Biochemist: The target is 6-pyruvoyl tetrahydrobiopterin synthase from Astigmata: MSTIKPLIYLTRIEKFSSAHRLFNQHYNDERKNVDTFGKCTNIHGHNYTLEVTIKGPVNERTGMVMNIVDLKKIIEDNVLNLLDHKYIDKDVEYFFDNGQSPVISTSENICIFIWQQIVKHLPNTVKLHCIKLHETDKNKVKYYGESV

The starting minibinder is: GGGSAVARARAILDKGPDPEEDFRAFRELLRELAASGSPEAAELLEALLRLLDNPVVRQIMIKQIARGPDVSPAMKERLKEILSEVEAEIEASQ

Co-folded model of the target and the binder:
């Protein structure tokens, strides 16, 4: 007879502050950036809230899905240290590399970057379920690692 | 250098330049002023910070320069006072 193991979703919440602007370096006309992004073409900042959700079975020996201290350290080392109190478009290599800004620092792209940073450091015993990034109380994005 | 930093700071204040165009250079100038230890450098640092209109950007800059090398205890305390005012401004705008 098979044993049913409950699937547990564990969320760690962190906060960070970053400055950025929205700018497409490939627009030939400066007006196109202003038409597309409005005031967001100027440097501005947000106090972000980050929710990292993992899922997995409870380990019978530890009683944990994952040690939350280890999850905290993964997030600190690979996300917060790179983004917190940074100017994303100049201080973060994913968004600024060799004088180029190939990725626009929208909340969507920041969320995807955070997924990529976390997923490669998790132990094989758990799965990354969701990255939810709150830009403001009203503006939120979620990423489940899915593609269309 | 410190004299060079003071001259650069005065030029920016006189012209009203856009600190966003060279954010890294602006950050390094503020760090040089914070490390100087002179009252003139402190006054210039505070004046340059006021050029950053966005309070979250200003908060970020203050924290970055306070972590810089050779920042005196007196300068750290002054930066904490300014940071408290900025954080109150952020709170009031929410």
């Amino acid at each position: 007879m098979s044993t049913i193991k409950p699937l547990i979703y564990l969320t760690r919440i962190e906060k960070f502050s970053s400055a950025h602007r929205l700018f497409n370096q490939h627009y030939n006309d400066e007006r196109k950036n202003v038409d597309t992004f409005g005031k967001c073409t100027n440097i501005h900042g947000h106090n972000y809230t980050l929710e990292v959700t993992i899922k997995g079975p409870v380990n019978e020996r530890t009683g944990m899905v994952m040690n939350i201290v280890d999850l905290k350290k993964i997030i600190e080392d690979n996300v917060l240290n790179l983004l917190d109190h940074k100017y994303i478009d100049k201080d973060v290599e994913y968004f600024f590399d060799n004088g180029q800004s190939p990725v626009i620092s929208t909340s969507e792209n920041i969320c995807i970057f955070i997924w990529q940073q976390i997923v490669k450091h998790l132990p094989n015993t758990v799965k990354l379920h969701c990255i939810k990034l709150h830009e403001t109380d009203k503006n939120k994005v979620k990423y489940y690692g899915e593609s269309v | 250098g410190g004299g060079s930093a003071v001259a650069r700071a005065r030029a920016i204040l006189d012209k009203g330049p856009d600190p966003e165009e060279d954010f890294r250079a602006f950050r390094e100038l503020l760090r040089e002023l914070a490390a100087s230890g002179s009252p003139e450098a402190a006054e210039l640092l505070e004046a340059l910070l006021r050029l950053l209109d966005n309070p979250v950007v200003r908060q970020i800059m203050i924290k970055q320069i306070a972590r810089g090398p050779d920042v005196s205890p007196a300068m750290k305390e002054r930066l904490k006072e300014i940071l408290s005012e900025v954080e109150a401004e952020i709170e009031a705008s929410q």

All structures and binding effects here are computed, and would take experiments to confirm.

The first round is V57A, in the binder's fourth helix, where valine rests against target I43 and H44. Is the variant predicted to bind better, worse or the same?

Structural biologist: Better, so it becomes the current lead. A57 keeps target H44, gives up I43, and hydrogen-bonds through its backbone to Y87. Binder F23 and I60 gain contacts with target K90 and Y87, respectively, and binder N54 hydrogen-bonds to the backbone of target G45. The smaller side chain may let the binder settle closer.

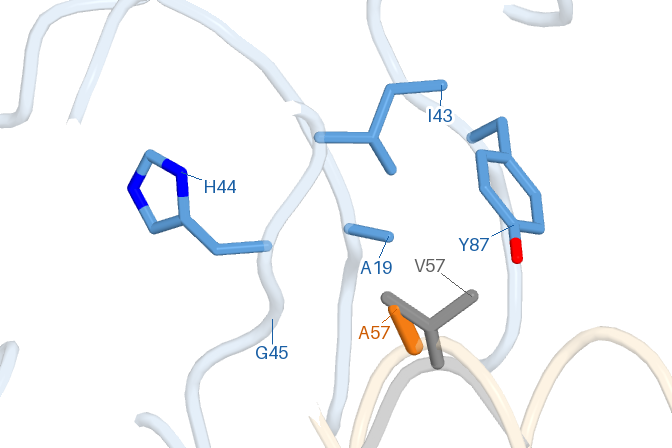
V57A near target I43, H44 and Y87, with the old side chain gray, the new one orange and target residues blue. Throughout, dashed lines are the polar contacts of just the one model drawn; the text counts only contacts that most of the models share.

Biochemist: Binder E20, in a loop, touches target N42 and I43 and hydrogen-bonds to the I43 backbone. Is E20Q expected to bind more tightly than the current lead?

Structural biologist: No, about as tightly, so E20 stays. Glutamine preserves those contacts and adds a hydrogen bond to target N42. That suggests the charge is dispensable, and the extra bond may merely replace one to water.

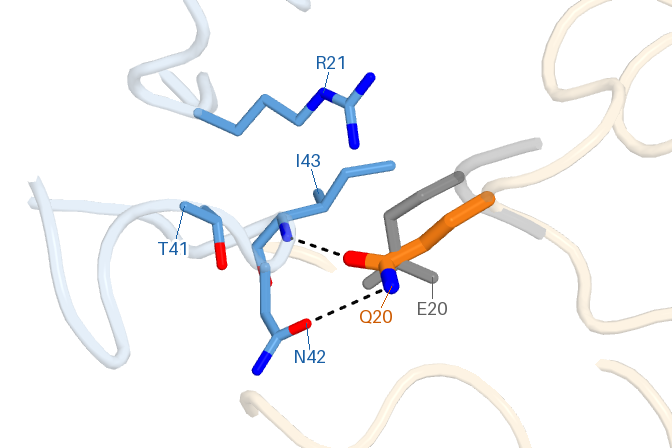
E20Q beside target R21, N42 and I43.

Biochemist: Binder V56, in the fourth helix, lies against target G45 and H46. Could V56N give a tighter hold?

Structural biologist: No, the predicted hold is far looser, and no reliable bound arrangement emerges. Asparagine is close to valine in size, so polarity is a likelier problem: burying an amide without hydrogen-bond partners is costly.

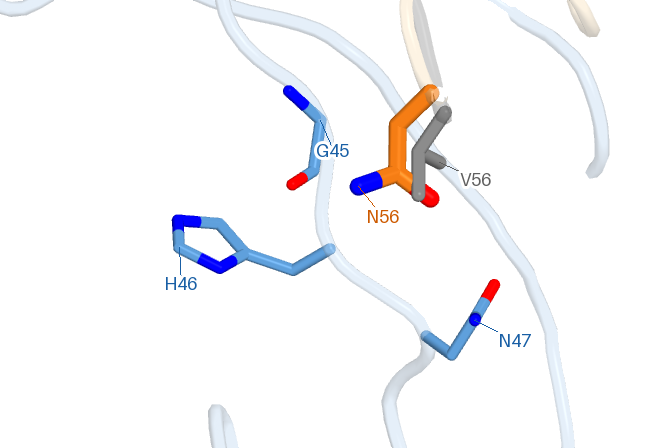
V56N laid onto the earlier design's pose, with target G45, H46 and N47.

Biochemist: V56E replaces that same valine against target G45 and H46. Would it improve our hit?

Structural biologist: No, it's a large predicted setback, with the binder's placement uncertain. A carboxylate would probably have to shed water to lie against this strand, with little compensation.

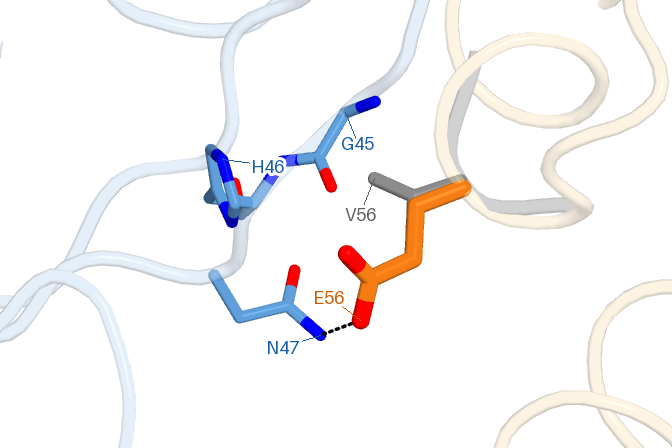
V56E near target G45, H46 and N47.

Biochemist: Farther along that helix, binder Q64 hydrogen-bonds to target D91 and the backbone of H85. Does Q64F do anything to binding?

Structural biologist: Yes, it greatly weakens predicted binding, and the new contacts can't be assigned. A phenyl ring cannot make either hydrogen bond, and its bulk may also crowd this polar spot.

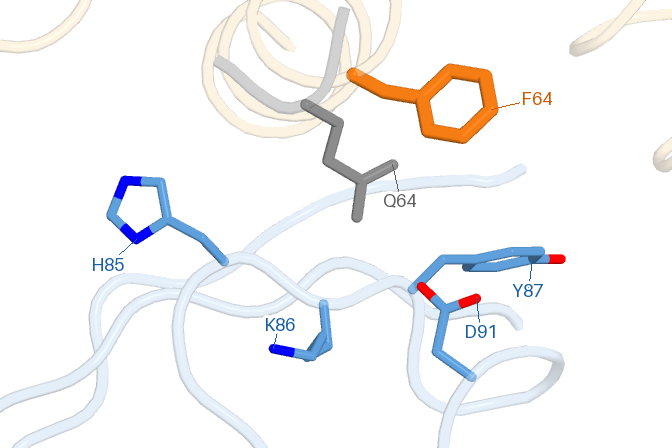
Q64F among target H85, K86, Y87 and D91.

Biochemist: In the binder's second helix, R27 forms a salt bridge with target D91. Does the R27Q variant hold on more tightly?

Structural biologist: Seemingly not; its modelled grip loosens sharply, leaving no dependable pose. Glutamine is shorter and neutral, so losing the charge pair is the likely cause.

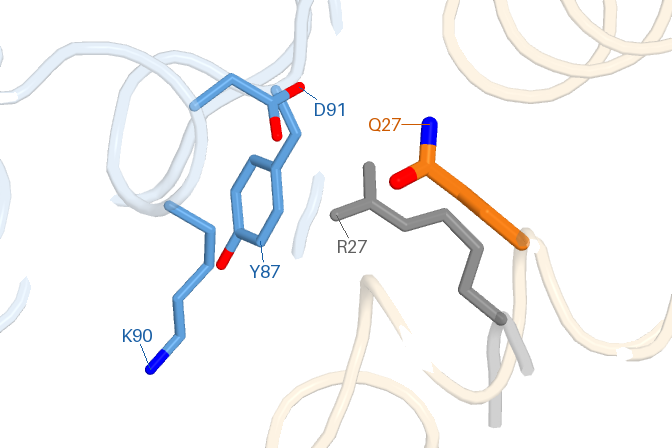
R27Q with target Y87, K90 and D91.

Biochemist: R27N also replaces the arginine paired with target D91. Is it better, worse or the same as the current lead?

Structural biologist: Far worse, by prediction. N27 touches target Y87, the salt bridge is gone, and the binder shifts. Binder E20 loses its contact and hydrogen bond with target I43 and meets the target's F23. The binder's own F23 trades target Y87 for N42, while the backbone of binder P19 hydrogen-bonds to target R21. Both replacements suggest that arginine's reach and charge help anchor the binder.

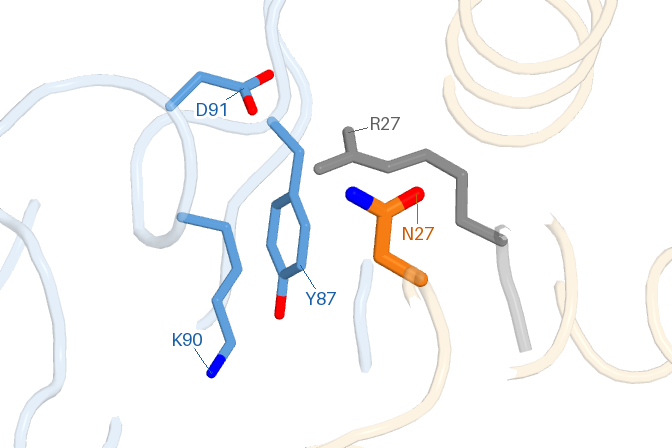
R27N beside target Y87, K90 and D91.

Biochemist: Binder I60, in the fourth helix, nestles among target S17, S18, A19, H85 and Y87. Does I60L bind more tightly?

Structural biologist: No, it's expected to bind much less tightly, and its position on the target is unresolved. Leucine is equally large and similarly hydrophobic but branches farther from the backbone, so this site seems to select for shape.

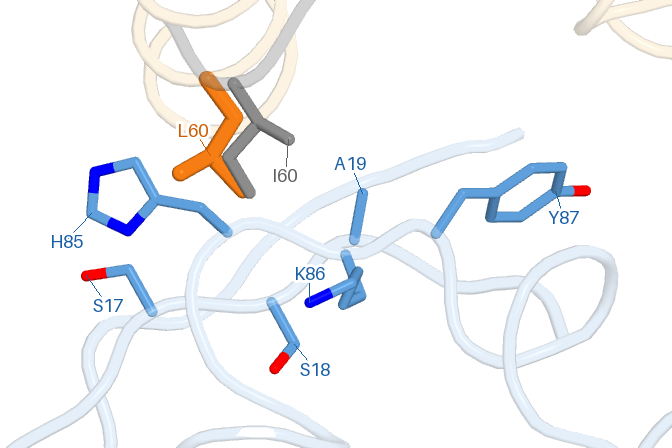
I60L among target S17, S18, A19, H85 and Y87.

Biochemist: Binder F23, in the second helix, leans on target I43, Y87 and K90. Could F23P tighten the hold?

Structural biologist: No, the computed hold is much looser, with no trustworthy picture of the complex. Proline removes the aromatic surface and lacks the backbone NH used in helical hydrogen bonds, so both packing and helix may suffer.

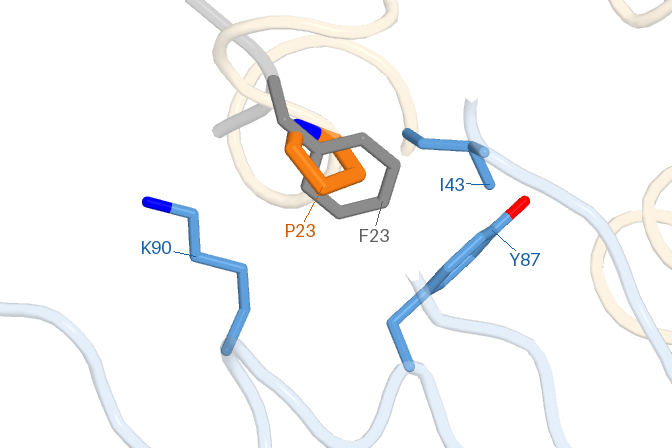
F23P near target I43, Y87 and K90.

Biochemist: Next door, binder R24 hydrogen-bonds to the backbone of target K90 and touches target F96. Would swapping to R24E improve our hit?

Structural biologist: Yes, it's a predicted improvement, and the current lead now carries V57A and R24E. E24 only grazes target K90, so the contacts don't readily explain the gain. A negative charge may suit that lysine's surroundings better than a positive one, though no salt bridge appears.

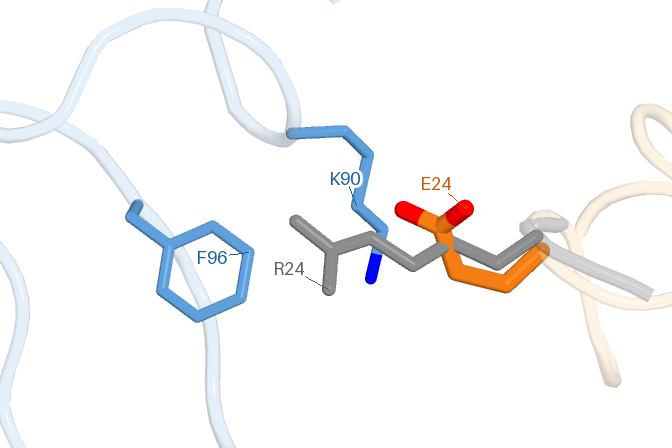
R24E beside target K90 and F96.

Biochemist: In this lead, binder F23 still meets target I43, Y87 and K90. Does F23L affect binding at all?

Structural biologist: Yes, it weakens it in the prediction, so phenylalanine stays. Leucine retains target I43 and Y87 but loses K90. A smaller hydrophobic group apparently does only part of the broad ring's job.

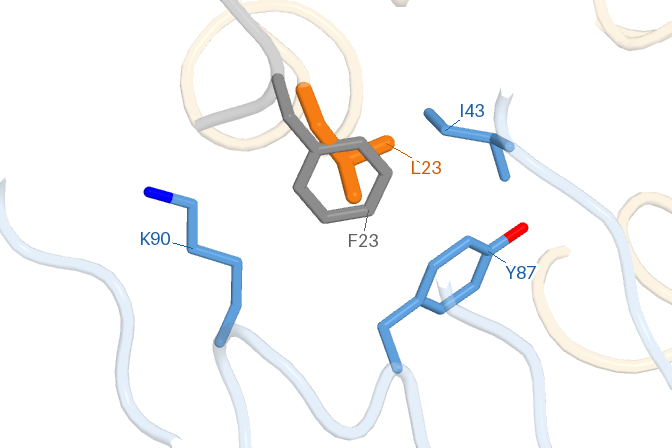
F23L with target I43, Y87 and K90.

Biochemist: This round applies V56E with R24E present, the binder's valine still lying against target G45 and H46. Does this variant hold on more tightly?

Structural biologist: Seemingly not; its predicted grip is again far looser, with no convincing placement. The penalty in both backgrounds suggests a local intolerance of the carboxylate.

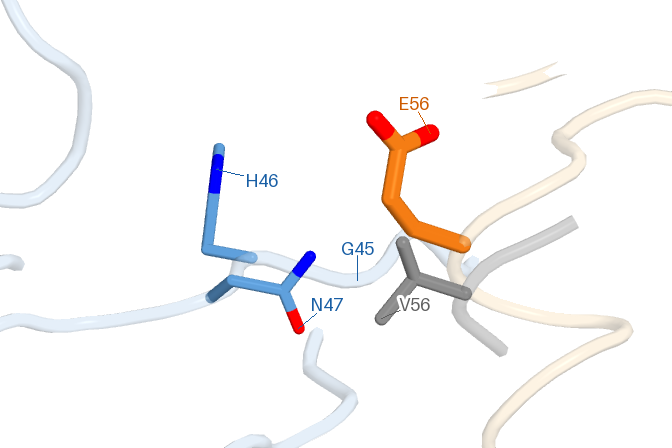
V56E beside target G45, H46 and N47.

Biochemist: Binder I60 now contacts target K86 as well as S17, S18, A19, H85 and Y87. Is I60Y better, worse or the same for binding?

Structural biologist: Much worse, as modelled, and too uncertain in structure to read contacts from. Tyrosine's large ring probably doesn't fit, which agrees with the shape preference that leucine suggests.

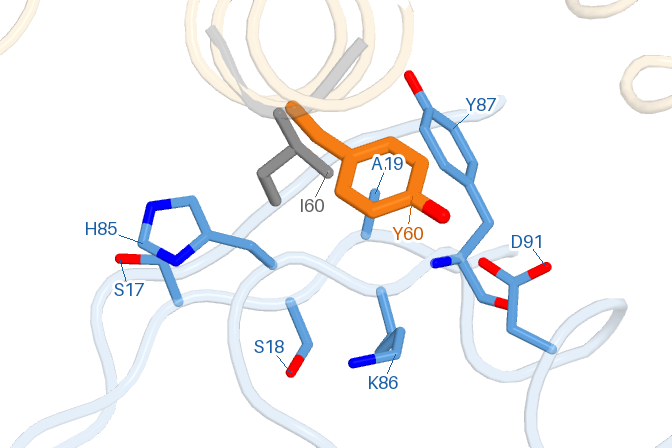
I60Y laid onto the earlier design's pose, among target S17, S18, A19, H85, K86 and Y87.

Biochemist: F23R puts arginine where the binder's ring meets target I43, Y87 and K90. Does it bind more tightly than the current lead?

Structural biologist: No, far less tightly by prediction, and it finds no clear seat on the target. It would bring positive charge near target K90 while sacrificing hydrophobic packing. Taken with proline and leucine, it points to a need for a broad nonpolar surface.

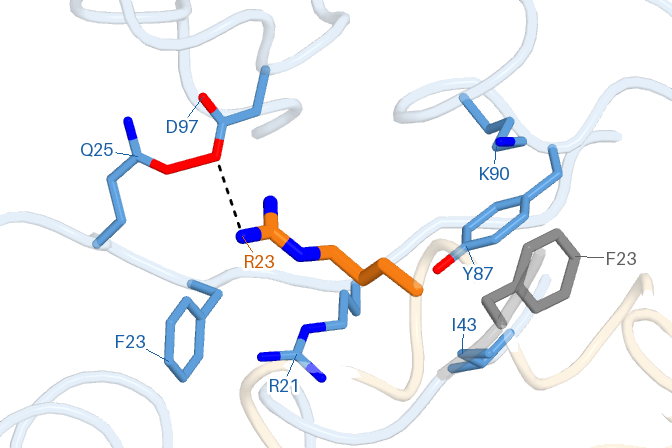
Binder F23R with target residues including R21, I43, Y87 and K90.

Biochemist: Binder M61, in the fourth helix, rests on target Y87. Could M61R give a tighter hold?

Structural biologist: No, the expected hold is far looser, and the bound geometry is in doubt. Arginine can interact well with aromatic rings, but here its charge may be poorly accommodated where methionine offers flexible, nonpolar contact.

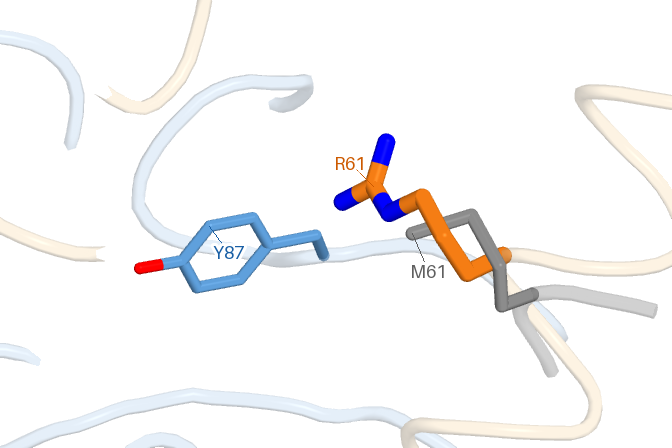
M61R next to target Y87.

Biochemist: V56I changes the binder valine that touches target G45 and H46. Would that swap improve our hit?

Structural biologist: Yes, it's a computed improvement, and it becomes the current lead. I56 touches the same target residues, while binder Q64 loses a contact with target Y87, so the contacts alone don't explain it. Unlike asparagine and glutamate, isoleucine keeps valine's nonpolar, branched character, and its extra carbon may fill the space more snugly.

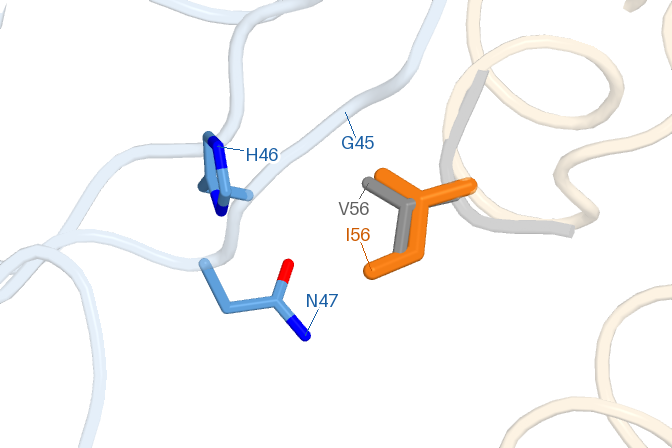
V56I against target G45, H46 and N47.

Biochemist: Which design comes out best overall?

Structural biologist: The one combining R24E, V56I and V57A. It is predicted to bind far better than the starting design, and its interface is modelled with confidence.

Its sequence is: GGGSAVARARAILDKGPDPEEDFEAFRELLRELAASGSPEAAELLEALLRLLDNPIARQIMIKQIARGPDVSPAMKERLKEILSEVEAEIEASQ

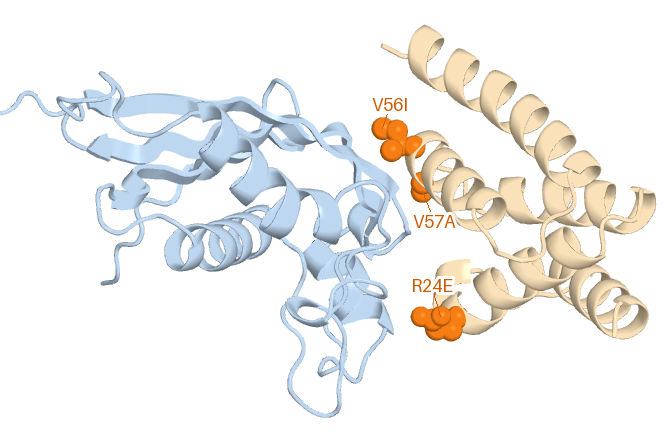
The whole final complex, with the target pale blue, the binder pale orange and the side chains changed by R24E, V56I and V57A as orange spheres.

Biochemist: So what does this target want from a binder?

Structural biologist: The predictions favor a closely fitted nonpolar face on the binder's fourth helix. That means isoleucine at 56 against target G45 and H46, a small alanine at 57 by target H44, and methionine at 61 on target Y87. At 60 they favor isoleucine, between the target's S17 to A19 strand and its H85 to Y87 loop. From the second helix, they favor phenylalanine at 23 spanning target I43, Y87 and K90.

Around that face, they favor arginine at binder 27 for the salt bridge to target D91, glutamine at 64 for hydrogen bonds to target H85 and D91, and glutamate over arginine at 24. Binder position 20 accepts glutamate or glutamine. Binder L52, N54 and K63 also contact the target, but no round tests them.

They argue against polar or charged replacements at binder 23, 56 and 61, proline or a smaller hydrophobic group at 23, different branching or extra bulk at 60, shorter neutral side chains at 27, and a nonpolar ring at 64.